# Design review: a minibinder against a RimI-like acetylase

The starting design was a 63-residue minibinder that met its target through an N-terminal loop and two helices. The target was a ribosomal protein S18 acetylase RimI-like enzyme from Pseudomonadota.

Target sequence: MAKDENRARAHVGGLHIAESPPGQAPAWSAHDRSFAVESELVLRLADGRLGYEVARVAPYVKTYADEGPQGASEAGEGEDDGHSFVAWLGGEPAGEVRLSRHWNGCASIDDLVVGQAFRRRGVARALVEHAIAWSRAQQLAGVVLETQSNNVAACTLYAACGFTLEGFDAGLYRALQPGTREVALFWYWREPR

Starting binder: MIRYEELTAEQRERLRAYFIERVEALEAELEADDGSYDFLRAQYLMLLGNFRQFQKEVERSDR

The predicted pose of the binder on its target:
């Protein structure tokens, strides 16, 4: 039982992650990609070190414009070096992570989504841990991702998985949507010494 | 997280202009800087790398 408990923990309560061939990945709705916002990360730079605090904001829901039917399909066609991994729970797709090689030698998490019905069940953590394992198997330098500063839940998850905040871009989201408070945050995972 | 395949053509052009403007600004700062080459150069290389990744993602989406 103790030996089997180690294997069961690796599968996160019957969760199974498998690579999806191009064109076979699940379609995720705008609802699946939305998230509640009640706080945001506020960056701090002290003594040359980048850090942050979490500050409350008036609650809202971040949503994304619906993607056109052609966009999702054609994005999959154009990603020869991209890999899609789907987490399955009870025969249903619970989430997906898309990975590629980044210009700096890391694995890049290019997309991470968990279906609304499957939130808070360890799916996102399992997908992030899968990305780390994939980076190791590919002998890459680490894992990098970009996310916005208003997604505190995601940032908290990355920190809990051993990522550190190493970069930001204050203008990136503003170029897409003038007036936004969102700051692009770049989180890194690297092998412990 | 930015999903480049969902950006409108206008948003892609805004982002392209943003990257070009940032690269030009950092190049100008590097020309003016007498003693901070390592920090500014690291920022410039990071920005160029991110711009190249953006271009790759947009090119895939435009096919």
């Amino acid at each position: 039982m103790a030996k089997d408990e180690n294997r069961a923990r690796a599968h996160v309560g019957g969760l199974h992650i498998a690579e999806s061939p191009p064109g076979q990945a699940p379609a995720w709705s705008a609802h699946d990609r939305s998230f509640a916002v009640e706080s945001e990360l506020v960056l701090r730079l002290a003594d040359g070190r980048l850090g942050y605090e979490v500050a409350r904001v008036a609650p809202y829901v971040k949503t994304y414009a619906d993607e056109g039917p052609q966009g999702a399909s054609e994005a999959g066609e154009g990603e020869d070096d991209g890999h899609s991994f789907v987490a399955w729970l009870g025969g249903e797709p619970a989430g997906e992570v898309r990975l590629s090689r980044h210009w700096n030698g890391c694995a890049s998490i290019d997309d991470l989504v968990v279906g609304q019905a499957f939130r808070r069940r360890g799916v996102a953590r399992a997908l992030v841990e899968h990305a780390i394992a994939w980076s190791r198997a590919q002998q890459l330098a680490g894992v990098v991702l970009e996310t916005q500063s208003n997604n505190v839940a995601a940032c908290t998850l990355y920190a809990a998985c051993g990522f550190t905040l190493e970069g930001f871009d204050a203008g990136l989201y503003r170029a897409l949507q003038p007036g936004t408070r969102e700051v692009a945050l770049f989180w890194y995972w690297r092998e412990p010494r | 997280m930015i999903r480049y395949e969902e950006l409108t053509a206008e948003q892609r052009e805004r982002l392209r202009a943003y990257f070009i403007e940032r690269v030009e600004a950092l190049e100008a700062e590097l020309e003016a800087d007498d003693g901070s080459y390592d920090f500014l150069r690291a920022q410039y290389l990071m920005l160029l790398g991110n711009f190249r990744q953006f271009q790759k993602e947009v090119e895939r989406s435009d096919r």

All structures and binding effects described here were computed, and none was measured in a laboratory.

In the binder's loop, Met1 lay against target Asp110, Asp111 and Glu146, Arg3 formed a salt bridge with target Asp111, and Glu6 sat beside target Glu67. Binder Ile2, Leu7 and the first helix, including Leu15 and Tyr18, gathered around a target helix bearing Leu172 and Leu176. From the second helix, Lys56 and Arg60 reached target Asp81 and Glu79.

## 1. Tyr18→Arg/Met46→Asn

The predicted call on Tyr18→Arg/Met46→Asn was far worse binding than the starting design. Binder Tyr18 had hydrogen-bonded to target Asp169 and rested on Gly171, Leu172 and Ala175, while binder Met46 only grazed target Trp103. The mutant could not be placed reliably and was dropped. Losing the ring was a plausible cause, though the swaps were not separated.

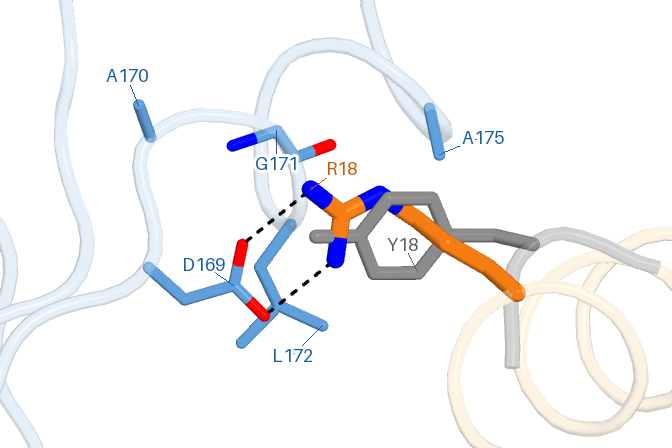
Tyr18→Arg, with the old side chain gray, the new one orange and target residues, including Asp169 and Leu172, blue. Only one of the repeated predictions is pictured each time, with dashes for its possible hydrogen bonds; some don't hold up in repeat predictions, and the text doesn't count them.

## 2. Leu15→Gln

Introduced into the starting binder, Leu15→Gln was a large setback for predicted binding. The leucine, on the first helix, had nestled against target Leu172 and Leu176. With glutamine, no dependable binding mode emerged, probably because a polar amide suited this greasy patch poorly. Leucine stayed.

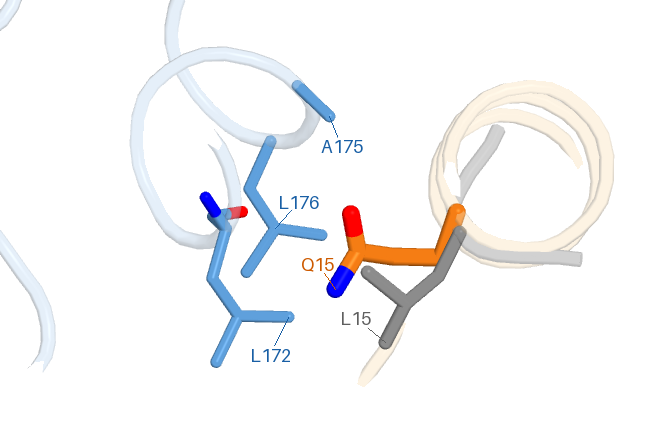
Leu15→Gln beside target Leu172, Ala175 and Leu176.

## 3. Arg60→Asn

It seemed that Arg60→Asn left modelled affinity where it was. Binder Arg60 had leaned on target Glu79, whereas the shorter asparagine found no lasting partner. That contact near the binder's C-terminus apparently mattered little, and the swap was not kept.

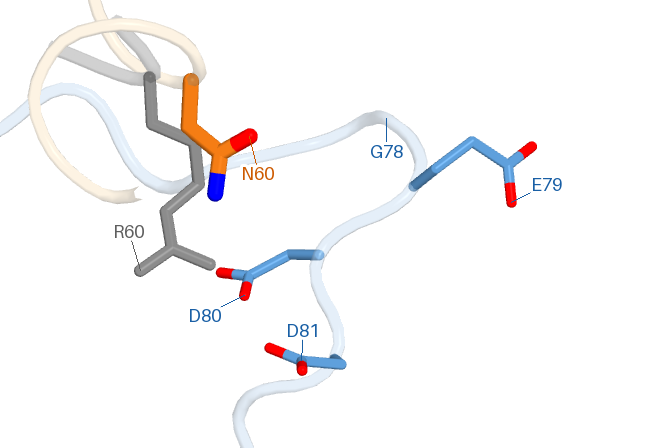
Arg60→Asn near target Glu79, Asp80 and Asp81.

## 4. Glu6→Lys

Relative to the starting design, Glu6→Lys was predicted to bind better. The glutamate had pressed against target Glu67, placing like charges together. Lysine instead made a main-chain hydrogen bond with the backbone of target Gly68, and binder Arg3 settled against target Asp111. Relief of repulsion may have let the loops fit together. This became the best design so far.

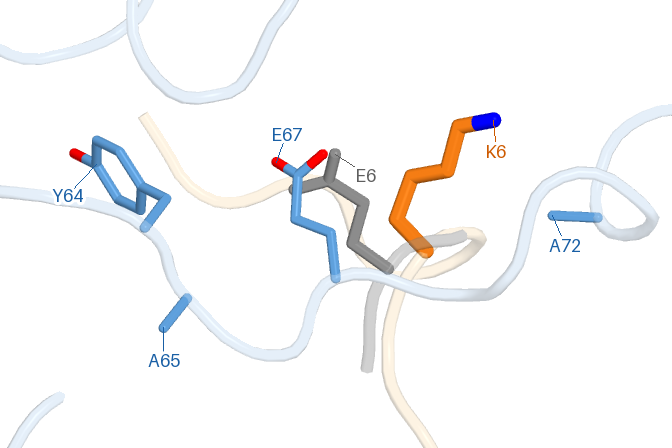
Glu6→Lys with target Tyr64, Ala65, Glu67 and Ala72.

## 5. Arg3→Met/Lys6→Met

Arg3→Met/Lys6→Met destabilized the modelled complex. The binder lost Arg3's salt bridge to target Asp111 and Lys6's backbone bond to target Gly68, and both methionines merely brushed the surface. Nonpolar side chains probably suited this acidic region less well, but neither swap could be blamed alone. Both were discarded.

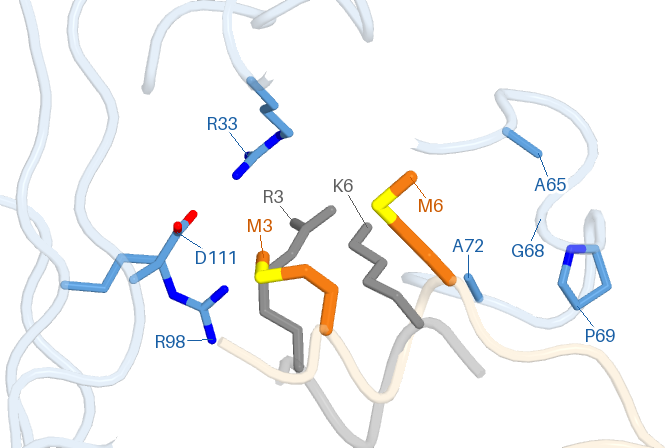
Arg3→Met/Lys6→Met among target Arg33, Gly68, Pro69 and Asp111.

## 6. Tyr18→His

For predicted binding, Tyr18→His was beneficial. Histidine preserved the hydrogen bond to target Asp169 and the fit against Gly171, Leu172 and Ala175, so local contacts did not explain the gain.

Farther away, binder Ile2 met target Gln70 and binder Arg3 bonded to the backbone of target Pro69, while the N-terminus gave up hydrogen bonds to target Glu146 and Gln148. His18 joined Lys6 in the best design so far.

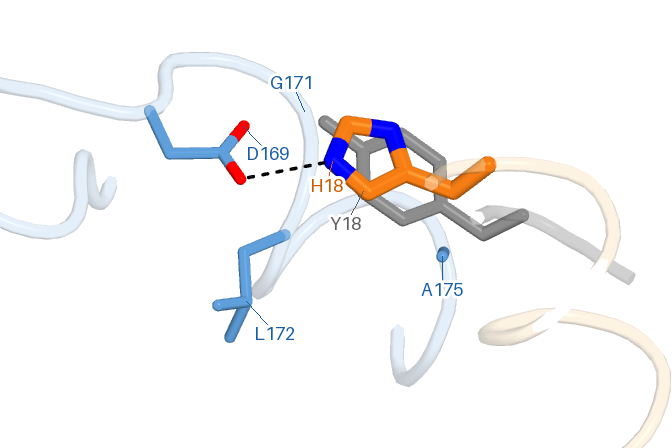
Tyr18→His against target Asp169, Gly171, Leu172 and Ala175.

## 7. Lys6→His/His18→Asn

The computed verdict on Lys6→His/His18→Asn was far worse binding. Binder Lys6 had by now lain against target Pro69 and paired with Glu77, whereas histidine only skimmed target Gly71. Binder Asn18 bonded to the backbone of target Gly171 but lost Asp169 and Leu172.

A new salt bridge from binder Arg22 to target Asp169 evidently did not compensate. The missing charge, the missing ring or both could have been responsible, and the mutant was set aside.

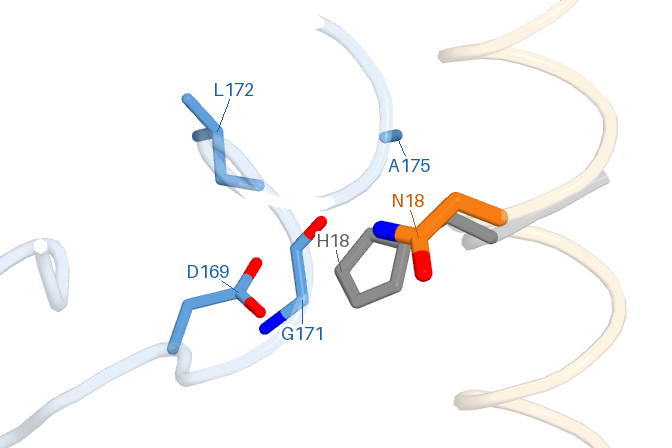
His18→Asn with target Asp169, Gly171, Leu172 and Ala175.

## 8. Gln43→His

In the binder's second helix, Gln43→His was a neutral change for predicted binding. Glutamine had hydrogen-bonded to the backbone of target Phe168, and histidine rested against that residue instead. One contact may have offset the other, although N-terminal contacts also changed. Gln43 remained.

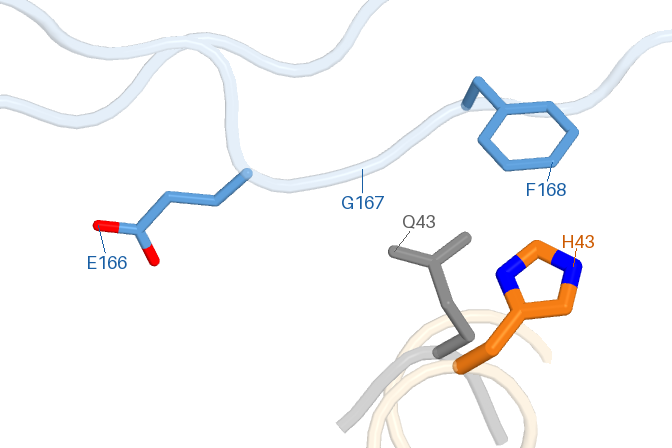
Gln43→His beside target Glu166, Gly167 and Phe168.

## 9. Met46→Phe

Met46→Phe appeared to leave computed affinity lower. Binder Met46 had lain on target strand residues Gly167 and Phe186. Phenylalanine kept Gly167 but traded Phe186 for Tyr188, and binder Asn50 lost its hydrogen bond to target Trp103. The rigid ring perhaps fitted less well than flexible methionine, which was retained.

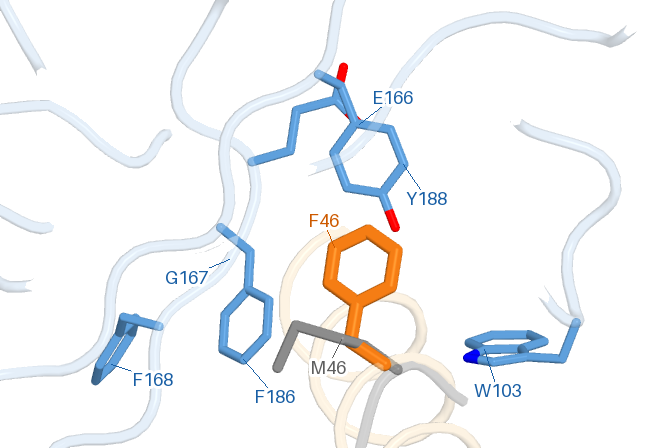
Met46→Phe among target Trp103, Gly167, Phe186 and Tyr188.

## 10. Leu45→Arg/Leu47→Lys

Against the best design so far, Leu45→Arg/Leu47→Lys was expected to bind worse. Binder position 45 made only glancing contact with target Trp103 either way. Binder Lys47 engaged target Asp169 more fully than leucine had and bonded to the backbone of Phe168.

However, the binder shifted, and its N-terminal loop exchanged contacts with target Pro69, Gln70 and Leu176 for other hydrogen bonds. That movement may have outweighed the local gain. Neither swap was kept.

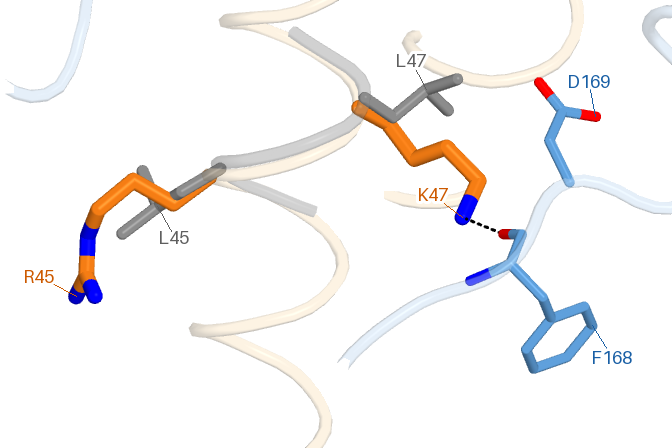
Leu45→Arg/Leu47→Lys with target Phe168 and Asp169.

## 11. Ile2→Val

Ile2→Val left the modelled complex about as stable as before. The smaller side chain held on to target Gln70, Tyr173 and Leu176, losing Leu172 and picking up Pro69. Either branched hydrophobic residue seemed adequate, and isoleucine stayed.

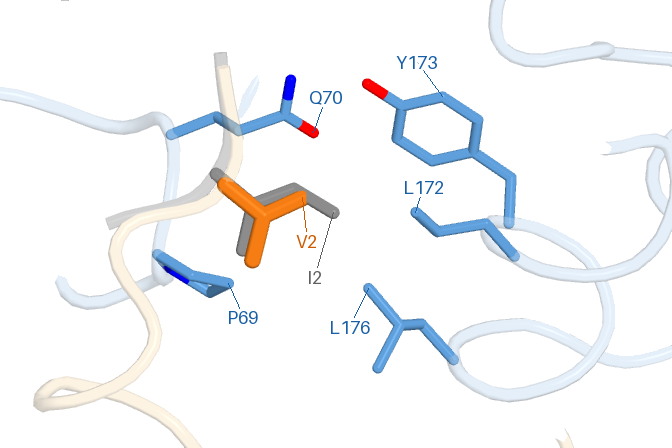
Ile2→Val among target Pro69, Gln70, Leu172, Tyr173 and Leu176.

## 12. Tyr4→His/Asn50→Gln

For predicted binding, Tyr4→His/Asn50→Gln was harmful. Binder Tyr4 had scarcely reached target Leu172, and histidine made no persistent contact. Binder Gln50 stayed on target Phe186 but lost asparagine's hydrogen bond to Trp103, while binder Arg3 lost its bonds to target Pro69. The longer amide may have been misaligned, though its effect was not isolated. The mutant was dropped.

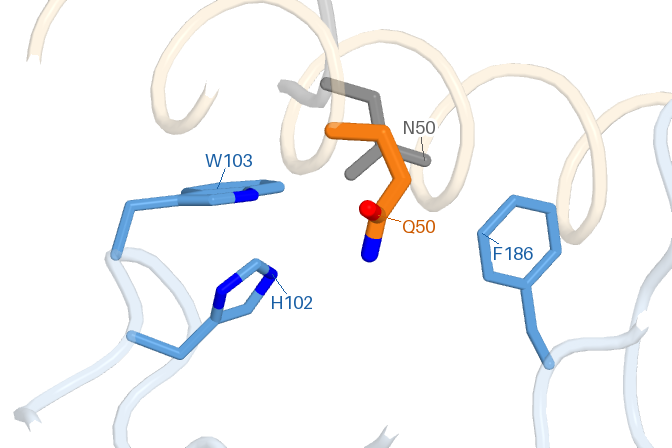
Asn50→Gln near target His102, Trp103 and Phe186.

## 13. Asp33→Gly/Ser36→Asn

The predicted call on Asp33→Gly/Ser36→Asn was better binding. Neither original residue, in the loop between the binder's helices, had held the target consistently. Asn36 now lay against target Gly48 and hydrogen-bonded to its backbone. Elsewhere, binder Met1 gained a backbone bond to target Glu146, and binder Arg60 a salt bridge with target Glu79.

Binder Gly33 found no partner but may have helped the loop turn, so the credit belonged to the pair. Both swaps were carried forward.

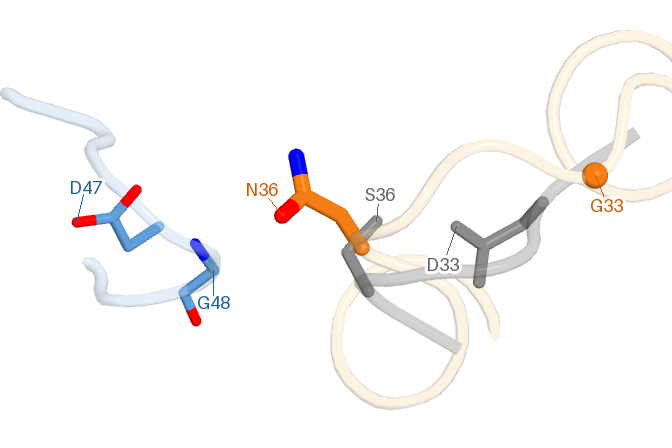
Asp33→Gly/Ser36→Asn with target Asp47 and Gly48.

## 14. Glu5→Arg/Ser61→Ala

Introduced into this binder, Glu5→Arg/Ser61→Ala was neutral for computed binding. Binder Glu5 had sat near the like charges of target Glu77 and Glu79, and arginine formed salt bridges with both. Binder position 61 stayed disengaged. Lost contacts, from binder Met1 to target Glu146 and from binder Ile2 to target Leu176, possibly cancelled the benefit. The swaps were not adopted.

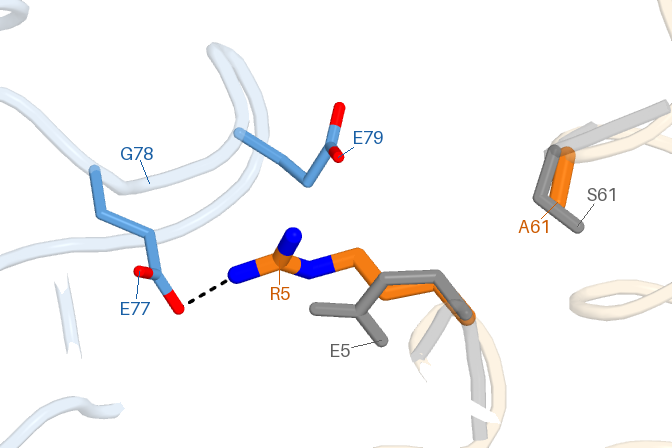
Glu5→Arg/Ser61→Ala with target Glu77, Gly78 and Glu79.

## 15. Ile2→Val/Arg3→Asn

Ile2→Val/Arg3→Asn seemed to leave predicted affinity unchanged. Valine again lost target Leu172. Asparagine kept the main-chain bond to target Pro69 but gave up arginine's salt bridge to Glu77 and its bonds to Gly71 and Ala72. This suggested that the binder's backbone mattered more than its charge at position 3. The best design so far stood.

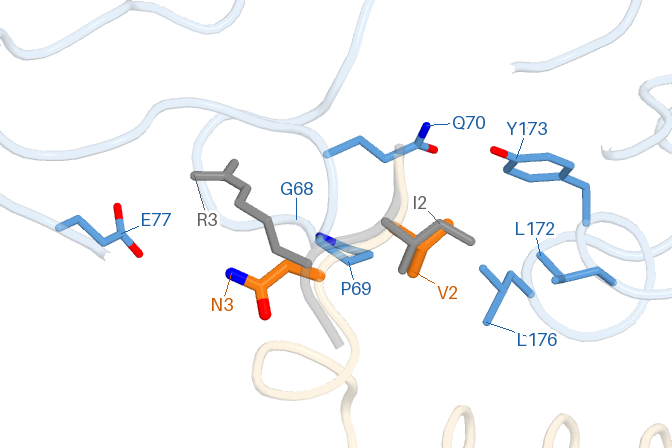
Ile2→Val/Arg3→Asn among target Pro69, Gln70, Glu77, Tyr173 and Leu176.

## 16. Arg3→Asn/Leu47→Ile

Relative to the best design so far, Arg3→Asn/Leu47→Ile was predicted to bind about the same. Binder Asn3 again kept the main-chain bond to target Pro69, and this time hydrogen-bonded to Glu77 in place of the salt bridge. Binder Ile47 sat more closely on target Asp169, while binder Leu7 lost target Leu176. These exchanges apparently balanced, and neither swap was kept.

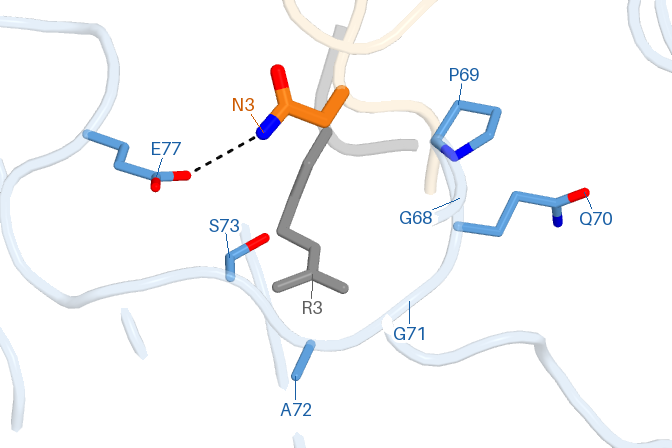
Arg3→Asn beside target Pro69, Gly71, Ala72 and Glu77.

## The resulting design

The best design overall carried Glu6→Lys/Tyr18→His/Asp33→Gly/Ser36→Asn. It was predicted to bind far better than the start, with a confidently modelled interface.

Final binder: MIRYEKLTAEQRERLRAHFIERVEALEAELEAGDGNYDFLRAQYLMLLGNFRQFQKEVERSDR

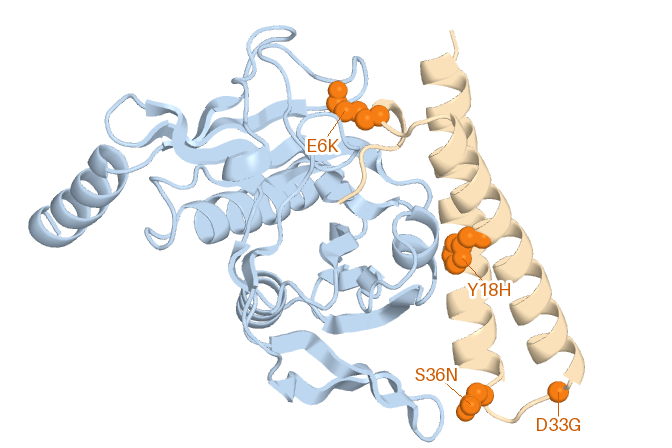
The final complex, with the target pale blue, the binder pale orange and side chains that differ from the start as orange spheres.

## What the target wanted

Around target Leu172 and Leu176, the predictions favored hydrophobic binder residues: leucine at 15, and isoleucine or valine at 2. Binder position 18 did best with a ring able to hydrogen-bond to target Asp169, histidine ahead of tyrosine. Beside the target's acidic loop, they favored lysine at binder position 6 and accepted arginine or asparagine at 3.

Along the target's strands, the preferred binder had flexible Met46, glutamine or histidine at 43, and Asn50 reaching target Trp103. Binder Phe39 covered target Leu45, Leu50 and Phe168 but was never varied. In the binder's connecting loop, Gly33 and Asn36 were favored together.

The predictions argued against glutamine at binder position 15, glutamate at 6 and phenylalanine at 46. Paired swaps also cautioned, less conclusively, against removing the ring at 18, lengthening Asn50, placing methionines at 3 and 6, or putting positive charges at 45 and 47. Extra salt bridges did not reliably raise predicted affinity.